# Designing a nanobody against the PH domain of phospholipase C gamma-1

A proline at the end of a strand is the landmark of this site on the PH domain of human 1-phosphatidylinositol 4,5-bisphosphate phosphodiesterase gamma-1. The binder, a 124-residue nanobody, begins with hydrophobic side chains gathered around that ring. All structures here are computed, as is every judgment that a substitution helps, harms or preserves binding; nothing is measured.

Target sequence: RSLEVGTVMTLFYSKKSQRPERKTFQVKLETRQITWSRGADKIEGAIDIREIKEIRPGKTSRDFDRYQEDPAFRPDQSHCFVILYGMEFRLKTLSLQATSEDEVNMWIKGLTWLME

Starting nanobody: QVQLVESGGGLVQAGGSLRLSCAASGFFFNLYAYGWYRQAPGKQRELVAAITSNGKTKYGDSVKGRFTISRGNAKNTVYLQMNSLSVEDTAVYYCARSRSVFLRGLFDGEAFYWGQGTQVTVSS

Predicted starting complex, target first:
């Protein structure tokens, strides 16, 4: 339920040219998607929850590693998680920094429940 | 930094029981899946039991009904209760954790973090 309301998290992009940005992430139960947008703007992206292959707590992706020397983007390990999704030969990462460990727990447990 | 430390191994007579413990360090203990593996001399390491953050369990065929995996989230510890032990259960037992929250990362030796192991020896 809390996941449907929306959570502002910092997205660490896979592309080097895109610096981390704050987005609003929501679960859409009717379509079984995670969507994200900038503020009240139109949805910028979505993933199908059924395409999620792995969820890794912590700063566990190359997307985070790019910024390990940048003080502006050095989030606490306890505030981060990574979703791996897509096709087995072309897995993509969604690398997210929440504002608290509680938000990470909420998202991971909620997604795990939805995928069972 | 993840550290997994097993304890509780030892010598036990056939028909006996033993309880193994695995103390886990690091963040997010409550979110991960954990497993127990074992390796007997001259054999491949095999999955014995696994447990998810939600308490769902899976067991190897040779230990079903005799072994029980559990977790104590307050103590960040995973347990393996072993009953009705036989000589075939003699092995080094390893605690393991996957990189992911899913059980799938524990199958086929794909566990990512391993403890040092604890010896279980069953005498006839």
């Amino acid at each position: 339920r809390s996941l449907e309301v929306g959570t502002v998290m910092t997205l660490f992009y896979s592309k080097k040219s895109q610096r981390p940005e704050r987005k609003t992430f929501q679960v859409k139960l009717e379509t079984r998607q995670i969507t994200w947008s900038r503020g009240a703007d139109k949805i910028e992206g979505a993933i199908d929850i059924r395409e999620i292959k792995e969820i890794r707590p912590g700063k566990t992706s190359r997307d985070f590693d790019r910024y390990q020397e940048d003080p502006a983007f050095r989030p606490d390990q306890s505030h981060c998680f990574v979703i791996l999704y897509g096709m087995e030969f072309r897995l993509k990462t969604l690398s997210l920094q929440a504002t608290s460990e509680d938000e990470v727990n909420m998202w991971i447990k909620g997604l795990t429940w939805l995928m069972e | 930094q993840v550290q997994l430390v097993e304890s509780g191994g030892g010598l036990v007579q056939a028909g006996g029981s033993l309880r193994l413990s695995c103390a886990a360090s690091g963040f997010f203990f409550n979110l991960y899946a954990y497993g127990w593996y074992r390796q007997a001399p001259g054999k491949q390491r095999e999955l014995v039991a696994a447990i998810t953050s939600n308490g769902k369990t899976k067991y190897g065929d040779s230990v079903k009904g005799r072994f029980t995996i559990s977790r104590g989230n307050a103590k960040n510890t995973v347990y393996l209760q072993m009953n009705s032990l036989s000589v075939e259960d003699t092995a080094v037992y390893y605690c393991a954790r996957s990189r992911s929250v899913f059980l799938r990362g524990l199958f086929d030796g794909e566990a990512f973090y391993w403890g040092q192991g604890t010896q279980v020896t069953v005498s006839s």

Numbering runs sequentially along each chain and follows no antibody scheme. The proline is target P57, met by binder F28, L31 and Y32 in CDR1 and V101 in CDR3. CDR3 also follows the target strand from K53 to R56, while CDR2 reaches target E116, just past a helix bearing I108, K109 and T112. Each variant is built on, and compared with, the template: the best design so far.

Variant 1. R99S, in CDR3, leaves predicted binding about the same. The binder's arginine lies against target R56, placing positive charges together, whereas serine only grazes the strand. Binder E110 gains a salt bridge to target R56 but approaches the like-charged E54, and binder S100 loses its hydrogen bond to target I55. These changes may cancel, and the template stays.

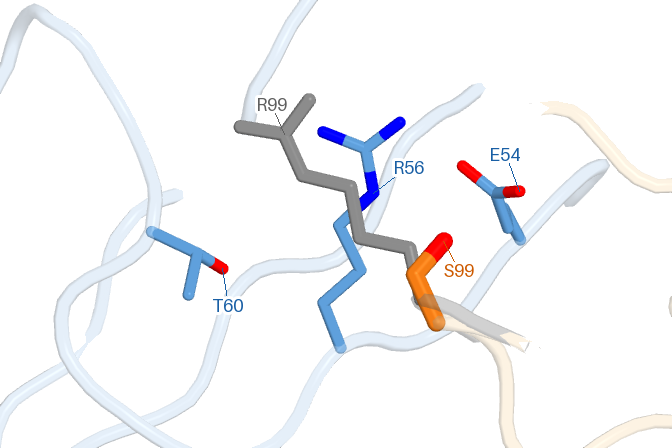
R99S beside target E54, R56 and T60, with the old side chain gray, the new one orange and target residues blue. Only one of the repeated predictions is pictured each time, with dashes for its possible hydrogen bonds; the text goes by what most predictions agree on, which may be fewer bonds.

Variant 2. R99E reverses the charge at the same position, with an essentially neutral predicted effect. Glutamate rests against target R56 and hydrogen-bonds to T60, but binder S100 again loses its bond to the strand. A better local charge match evidently need not improve the whole interface, and arginine remains.

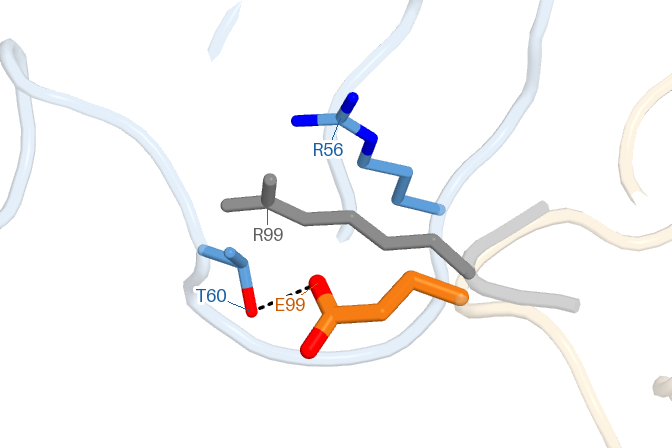
R99E with target R56 and T60.

Variant 3. Y32V, in CDR1, brings a slight predicted gain and enters the template. Valine touches target P57 as tyrosine does, so this contact needs no aromatic ring. Elsewhere, binder F28 reaches target E101 and binder R104 pairs with target E88, while binder S100 loses its strand hydrogen bond. The benefit may be indirect.

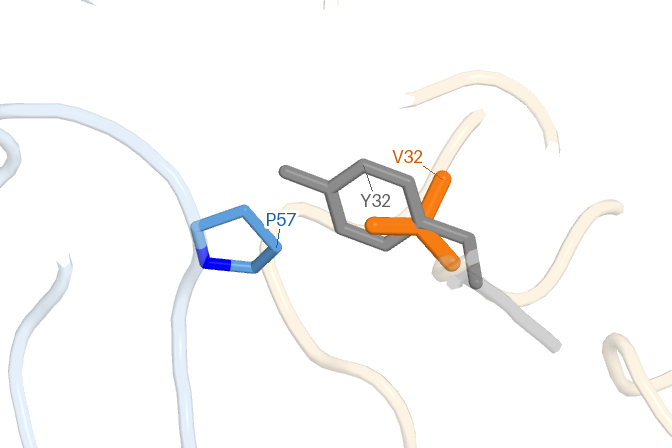
Y32V with target P57.

Variant 4. With T52N in CDR2 and F102L in CDR3, predicted binding is stronger. Binder T52 has no lasting partner, but asparagine meets target T112 and hydrogen-bonds to E116, whose carboxylate suits an amide donor. Leucine keeps phenylalanine's contacts with target E54 and M115, while trading K53 for T112 and E116. Both substitutions engage the end of the helix, though neither can be credited separately. Both are carried forward.

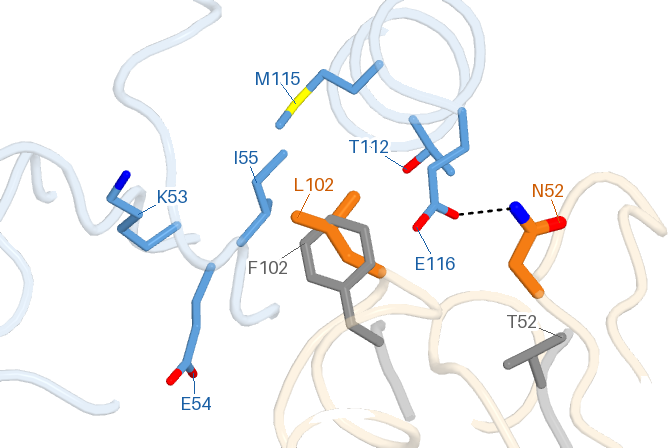
F102L and T52N among target K53, E54, I55, T112, M115 and E116.

Variant 5. S53I in CDR2, combined with R99S, is predicted to destabilize the complex. Binder S53 only brushes target K109; isoleucine presses against K109 and T112, and binder L31 loses its own contact with that lysine. Serine at 99 removes the charge conflict with target R56 but makes little contact. Crowding at the helix is a possible cause, although this pair alone cannot establish it. Neither substitution is kept.

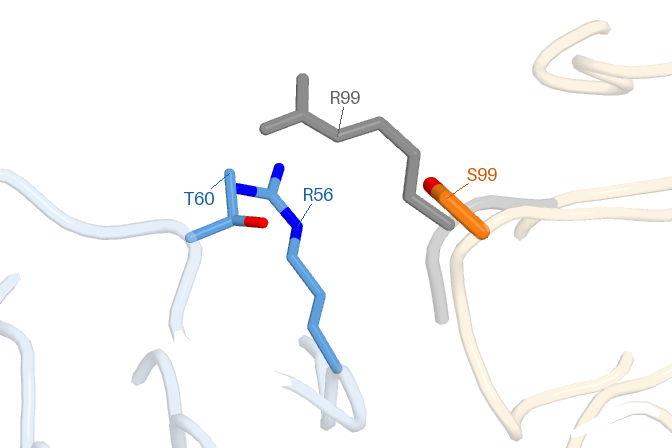
R99S with target R56 and T60.

Variant 6. S53M makes no appreciable difference to predicted binding. Methionine extends to target I108 and K109, while binder L31 parts from target K109 and binder N52 from target T112. The flexible chain seems to fit by replacing contacts its neighbors already supply. The template keeps serine.

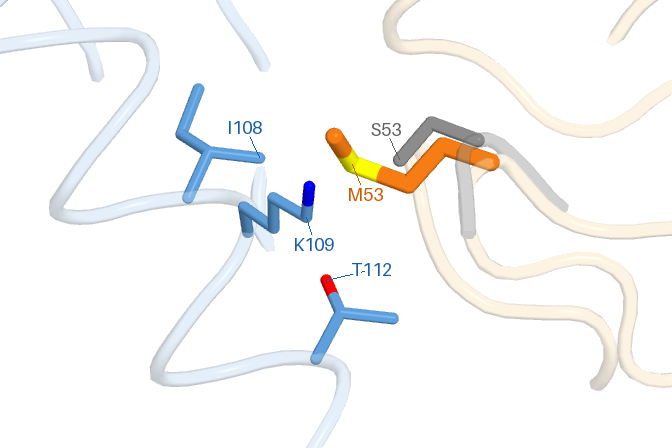
S53M near target I108, K109 and T112.

Variant 7. L31Y, in CDR1, is expected to give a weaker binder. Leucine spans target P57 and the helix residues N105, I108 and K109. Tyrosine exchanges K109 for V104 and adds hydrogen bonds to target E101, but binder S100 and L102 both lose contacts with the strand. The larger ring may disturb the overall fit by more than its new bonds repay, and leucine stays.

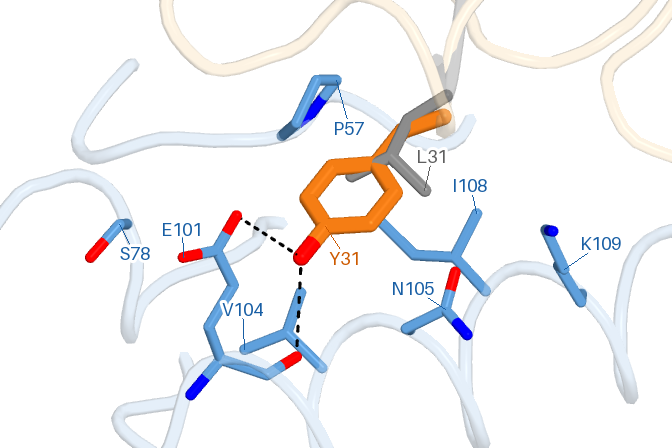
L31Y amid target P57, E101, V104, N105, I108 and K109.

Variant 8. N52D and K58N, both in CDR2, produce a large predicted loss and are dropped. In the template, binder N52 hydrogen-bonds to target E116, and binder K58 has no consistent partner. The variant cannot be placed reliably on the target, so its contacts are unknown. Aspartate could repel E116, but a contribution from K58N cannot be excluded.

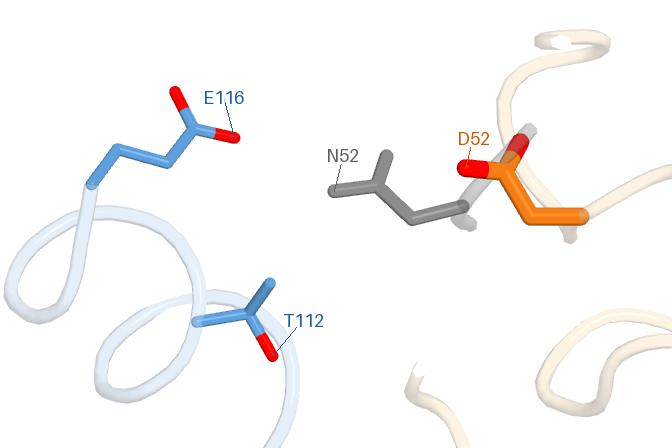
N52D with target T112 and E116.

Variant 9. R99S, now alone on the current template, leaves predicted binding much as it is and is not adopted. The like-charge pairing with target R56 gives way to faint strand contacts, and binder L102 loses target E54. Because variant 5 uses this same template, its loss points to S53I, at least in that combination. Isoleucine branches near the backbone and may fit less easily there than serine or methionine.

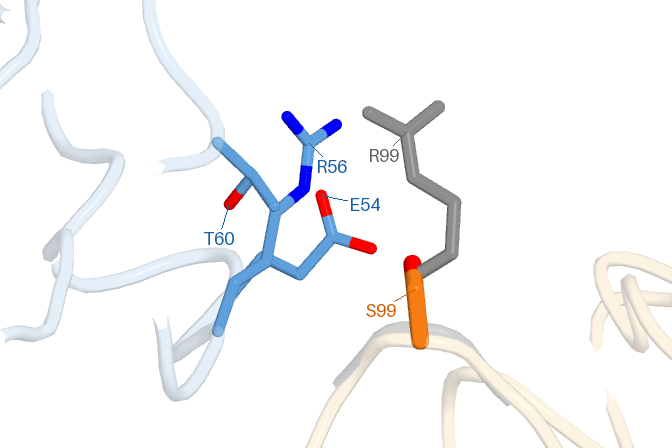
R99S alongside target E54, R56 and T60.

Variant 10. F28Q in CDR1 and L102F in CDR3 together yield neither a predicted gain nor a loss. Glutamine keeps target P57 and hydrogen-bonds to the S78 backbone, while binder F27 takes over the contacts with target G58 and Q77. Phenylalanine at 102 gains target I52, K53 and I55 but leaves T112. The contacts appear to be redistributed, though opposing effects could be hidden. The template is unchanged.

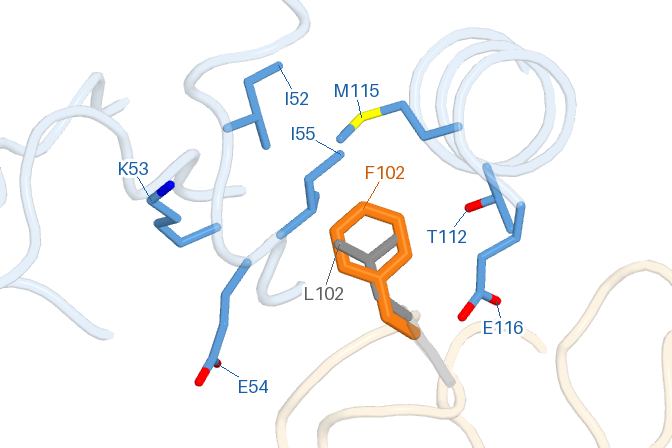
L102F among target I52, K53, E54, I55, T112, M115 and E116.

Variant 11. F28T is expected to bind about as well as the template, which stays. Threonine retains target P57 but gives up phenylalanine's reach to G58, Q77 and S78. Binder F27 picks up target Q77 and S78, suggesting again that a neighboring ring can compensate.

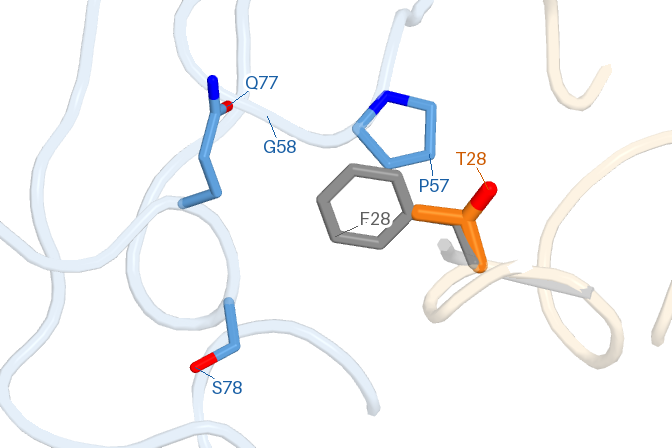
F28T with target P57, G58, Q77 and S78.

Variant 12. For S100K, in CDR3, the predicted effect is negative. Serine touches target E54 and hydrogen-bonds to the I55 backbone. Lysine still touches E54 but forms no salt bridge, the hydrogen bond disappears, and the nanobody shifts. A short polar side chain probably sits more easily against this strand, and serine is retained.

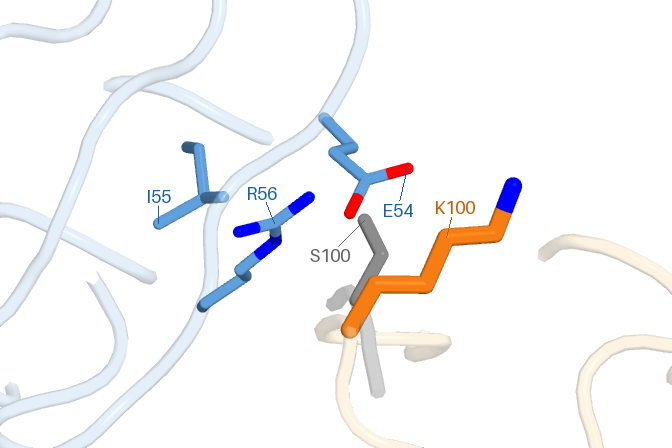
S100K beside target E54, I55 and R56.

Variant 13. N52K, in CDR2, weakens predicted binding and is set aside. Although lysine could in principle pair with target E116, it finds no stable partner, forfeiting asparagine's contacts with T112 and E116. The nanobody moves, and binder N54 loses its hydrogen bond to the backbone of target K109. Length and geometry seem to matter more here than opposite charge.

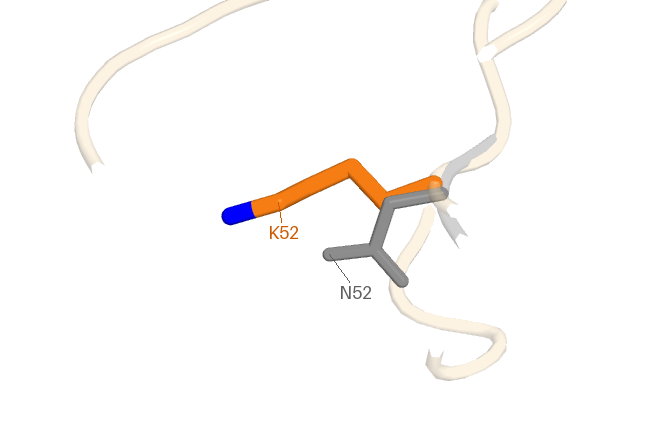
N52K, with the old binder overlaid on the new pose and no target residue near enough to draw.

Variant 14. V101S, in CDR3, gives a large predicted gain and becomes the template. Both residues pair their backbone with that of target I55. Serine gives up valine's nonpolar contacts with target I55, P57 and I108, and instead touches and hydrogen-bonds to T112. CDR2 gains too: the backbone of binder S53 bonds to target K109, and binder N54 settles against target K109 and T112. The small hydroxyl side chain plausibly links strand and helix while letting CDR2 sit closer.

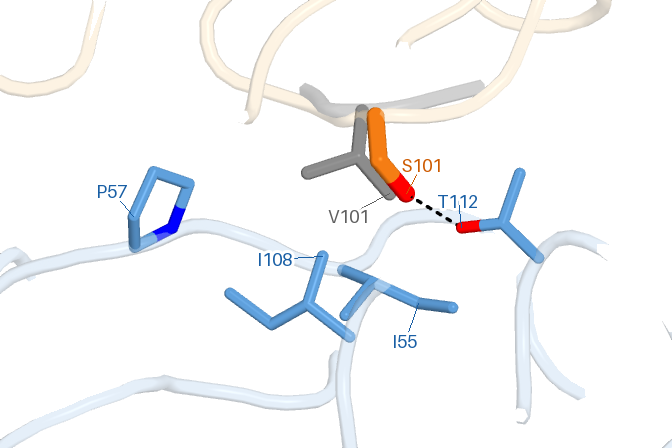
V101S with target I55, P57, I108 and T112.

Variant 15. With L31I, predicted binding is slightly weaker. Isoleucine holds target P57 and I108 but misses N105 and K109, and the bond from binder S53 to target K109 is lost. Leucine branches farther from the backbone, which may let it cover more of the helix. It remains in the template.

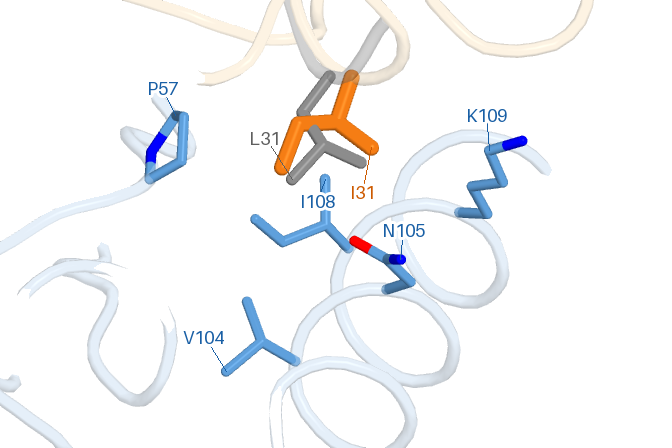
L31I near target P57, V104, N105, I108 and K109.

Variant 16. V32Y and R99S together are predicted to destabilize the complex slightly. Tyrosine meets target P57 as valine does, and serine exchanges arginine's contact with target R56 for a hydrogen bond to E54. However, binder S53, N54 and S101 each lose some contact with the helix. The result agrees with the mild preference for valine in variant 3, but neither substitution is isolated on this template. Neither is kept.

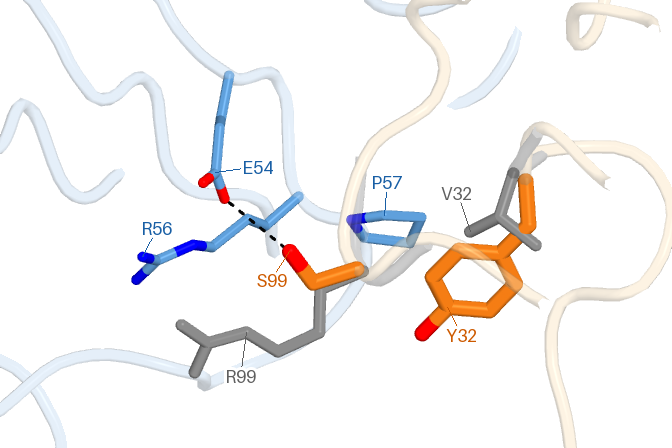
R99S and V32Y with target E54, R56 and P57.

Variant 17. S101W is expected to make a far weaker binder, so serine stays. No trustworthy arrangement of the complex emerges to compare with serine's bonds to target I55 and T112. Tryptophan is probably too bulky for a space between strand and helix that accepts valine and favors serine.

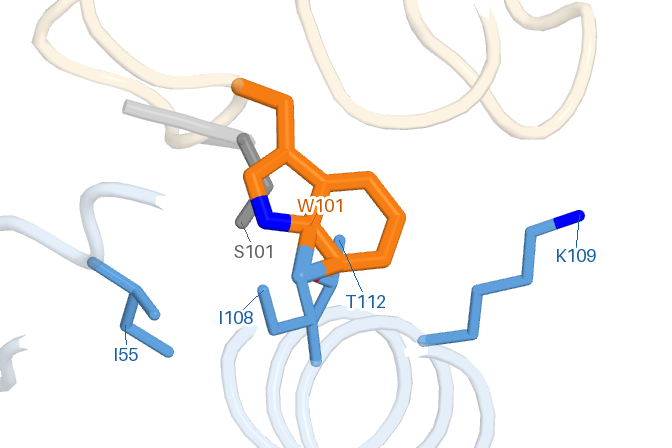
S101W with target I55, I108, K109 and T112.

The best design overall is variant 14, which carries Y32V, T52N, V101S and F102L. Its predicted binding is far stronger than that of the starting nanobody, and its interface is modelled with confidence.

Final nanobody: QVQLVESGGGLVQAGGSLRLSCAASGFFFNLVAYGWYRQAPGKQRELVAAINSNGKTKYGDSVKGRFTISRGNAKNTVYLQMNSLSVEDTAVYYCARSRSSLLRGLFDGEAFYWGQGTQVTVSS

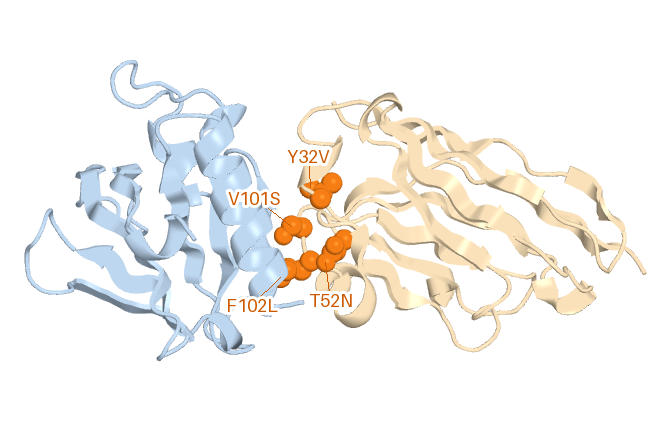
The final complex, with the target pale blue, the binder pale orange and side chains that differ from the start as orange spheres.

The predictions favor a binder that holds the target's strand and helix together. In CDR3, that means small hydroxyl side chains: binder S100 bonds to the backbone of target I55, and binder S101 bridges target I55 and T112. Hydrophobic L102 of the binder covers target M115 and its surroundings. Target E116 receives hydrogen bonds from binder N52, best left as a neutral amide, and from binder K56 and the backbones of L103 and R104. Around target P57, the preferred binder residues are leucine at 31 and, mildly, valine at 32.

Binder positions 28 and 99 are more tolerant, and removing the charge conflict at 99 offers no predicted benefit. The predictions argue against tryptophan at 101, lysine at 52 or 100, tyrosine or, more mildly, isoleucine at 31, probably isoleucine at 53, and the pairing of N52D with K58N. At this site, they reward close fit and well-placed hydrogen bonds over added bulk or charge.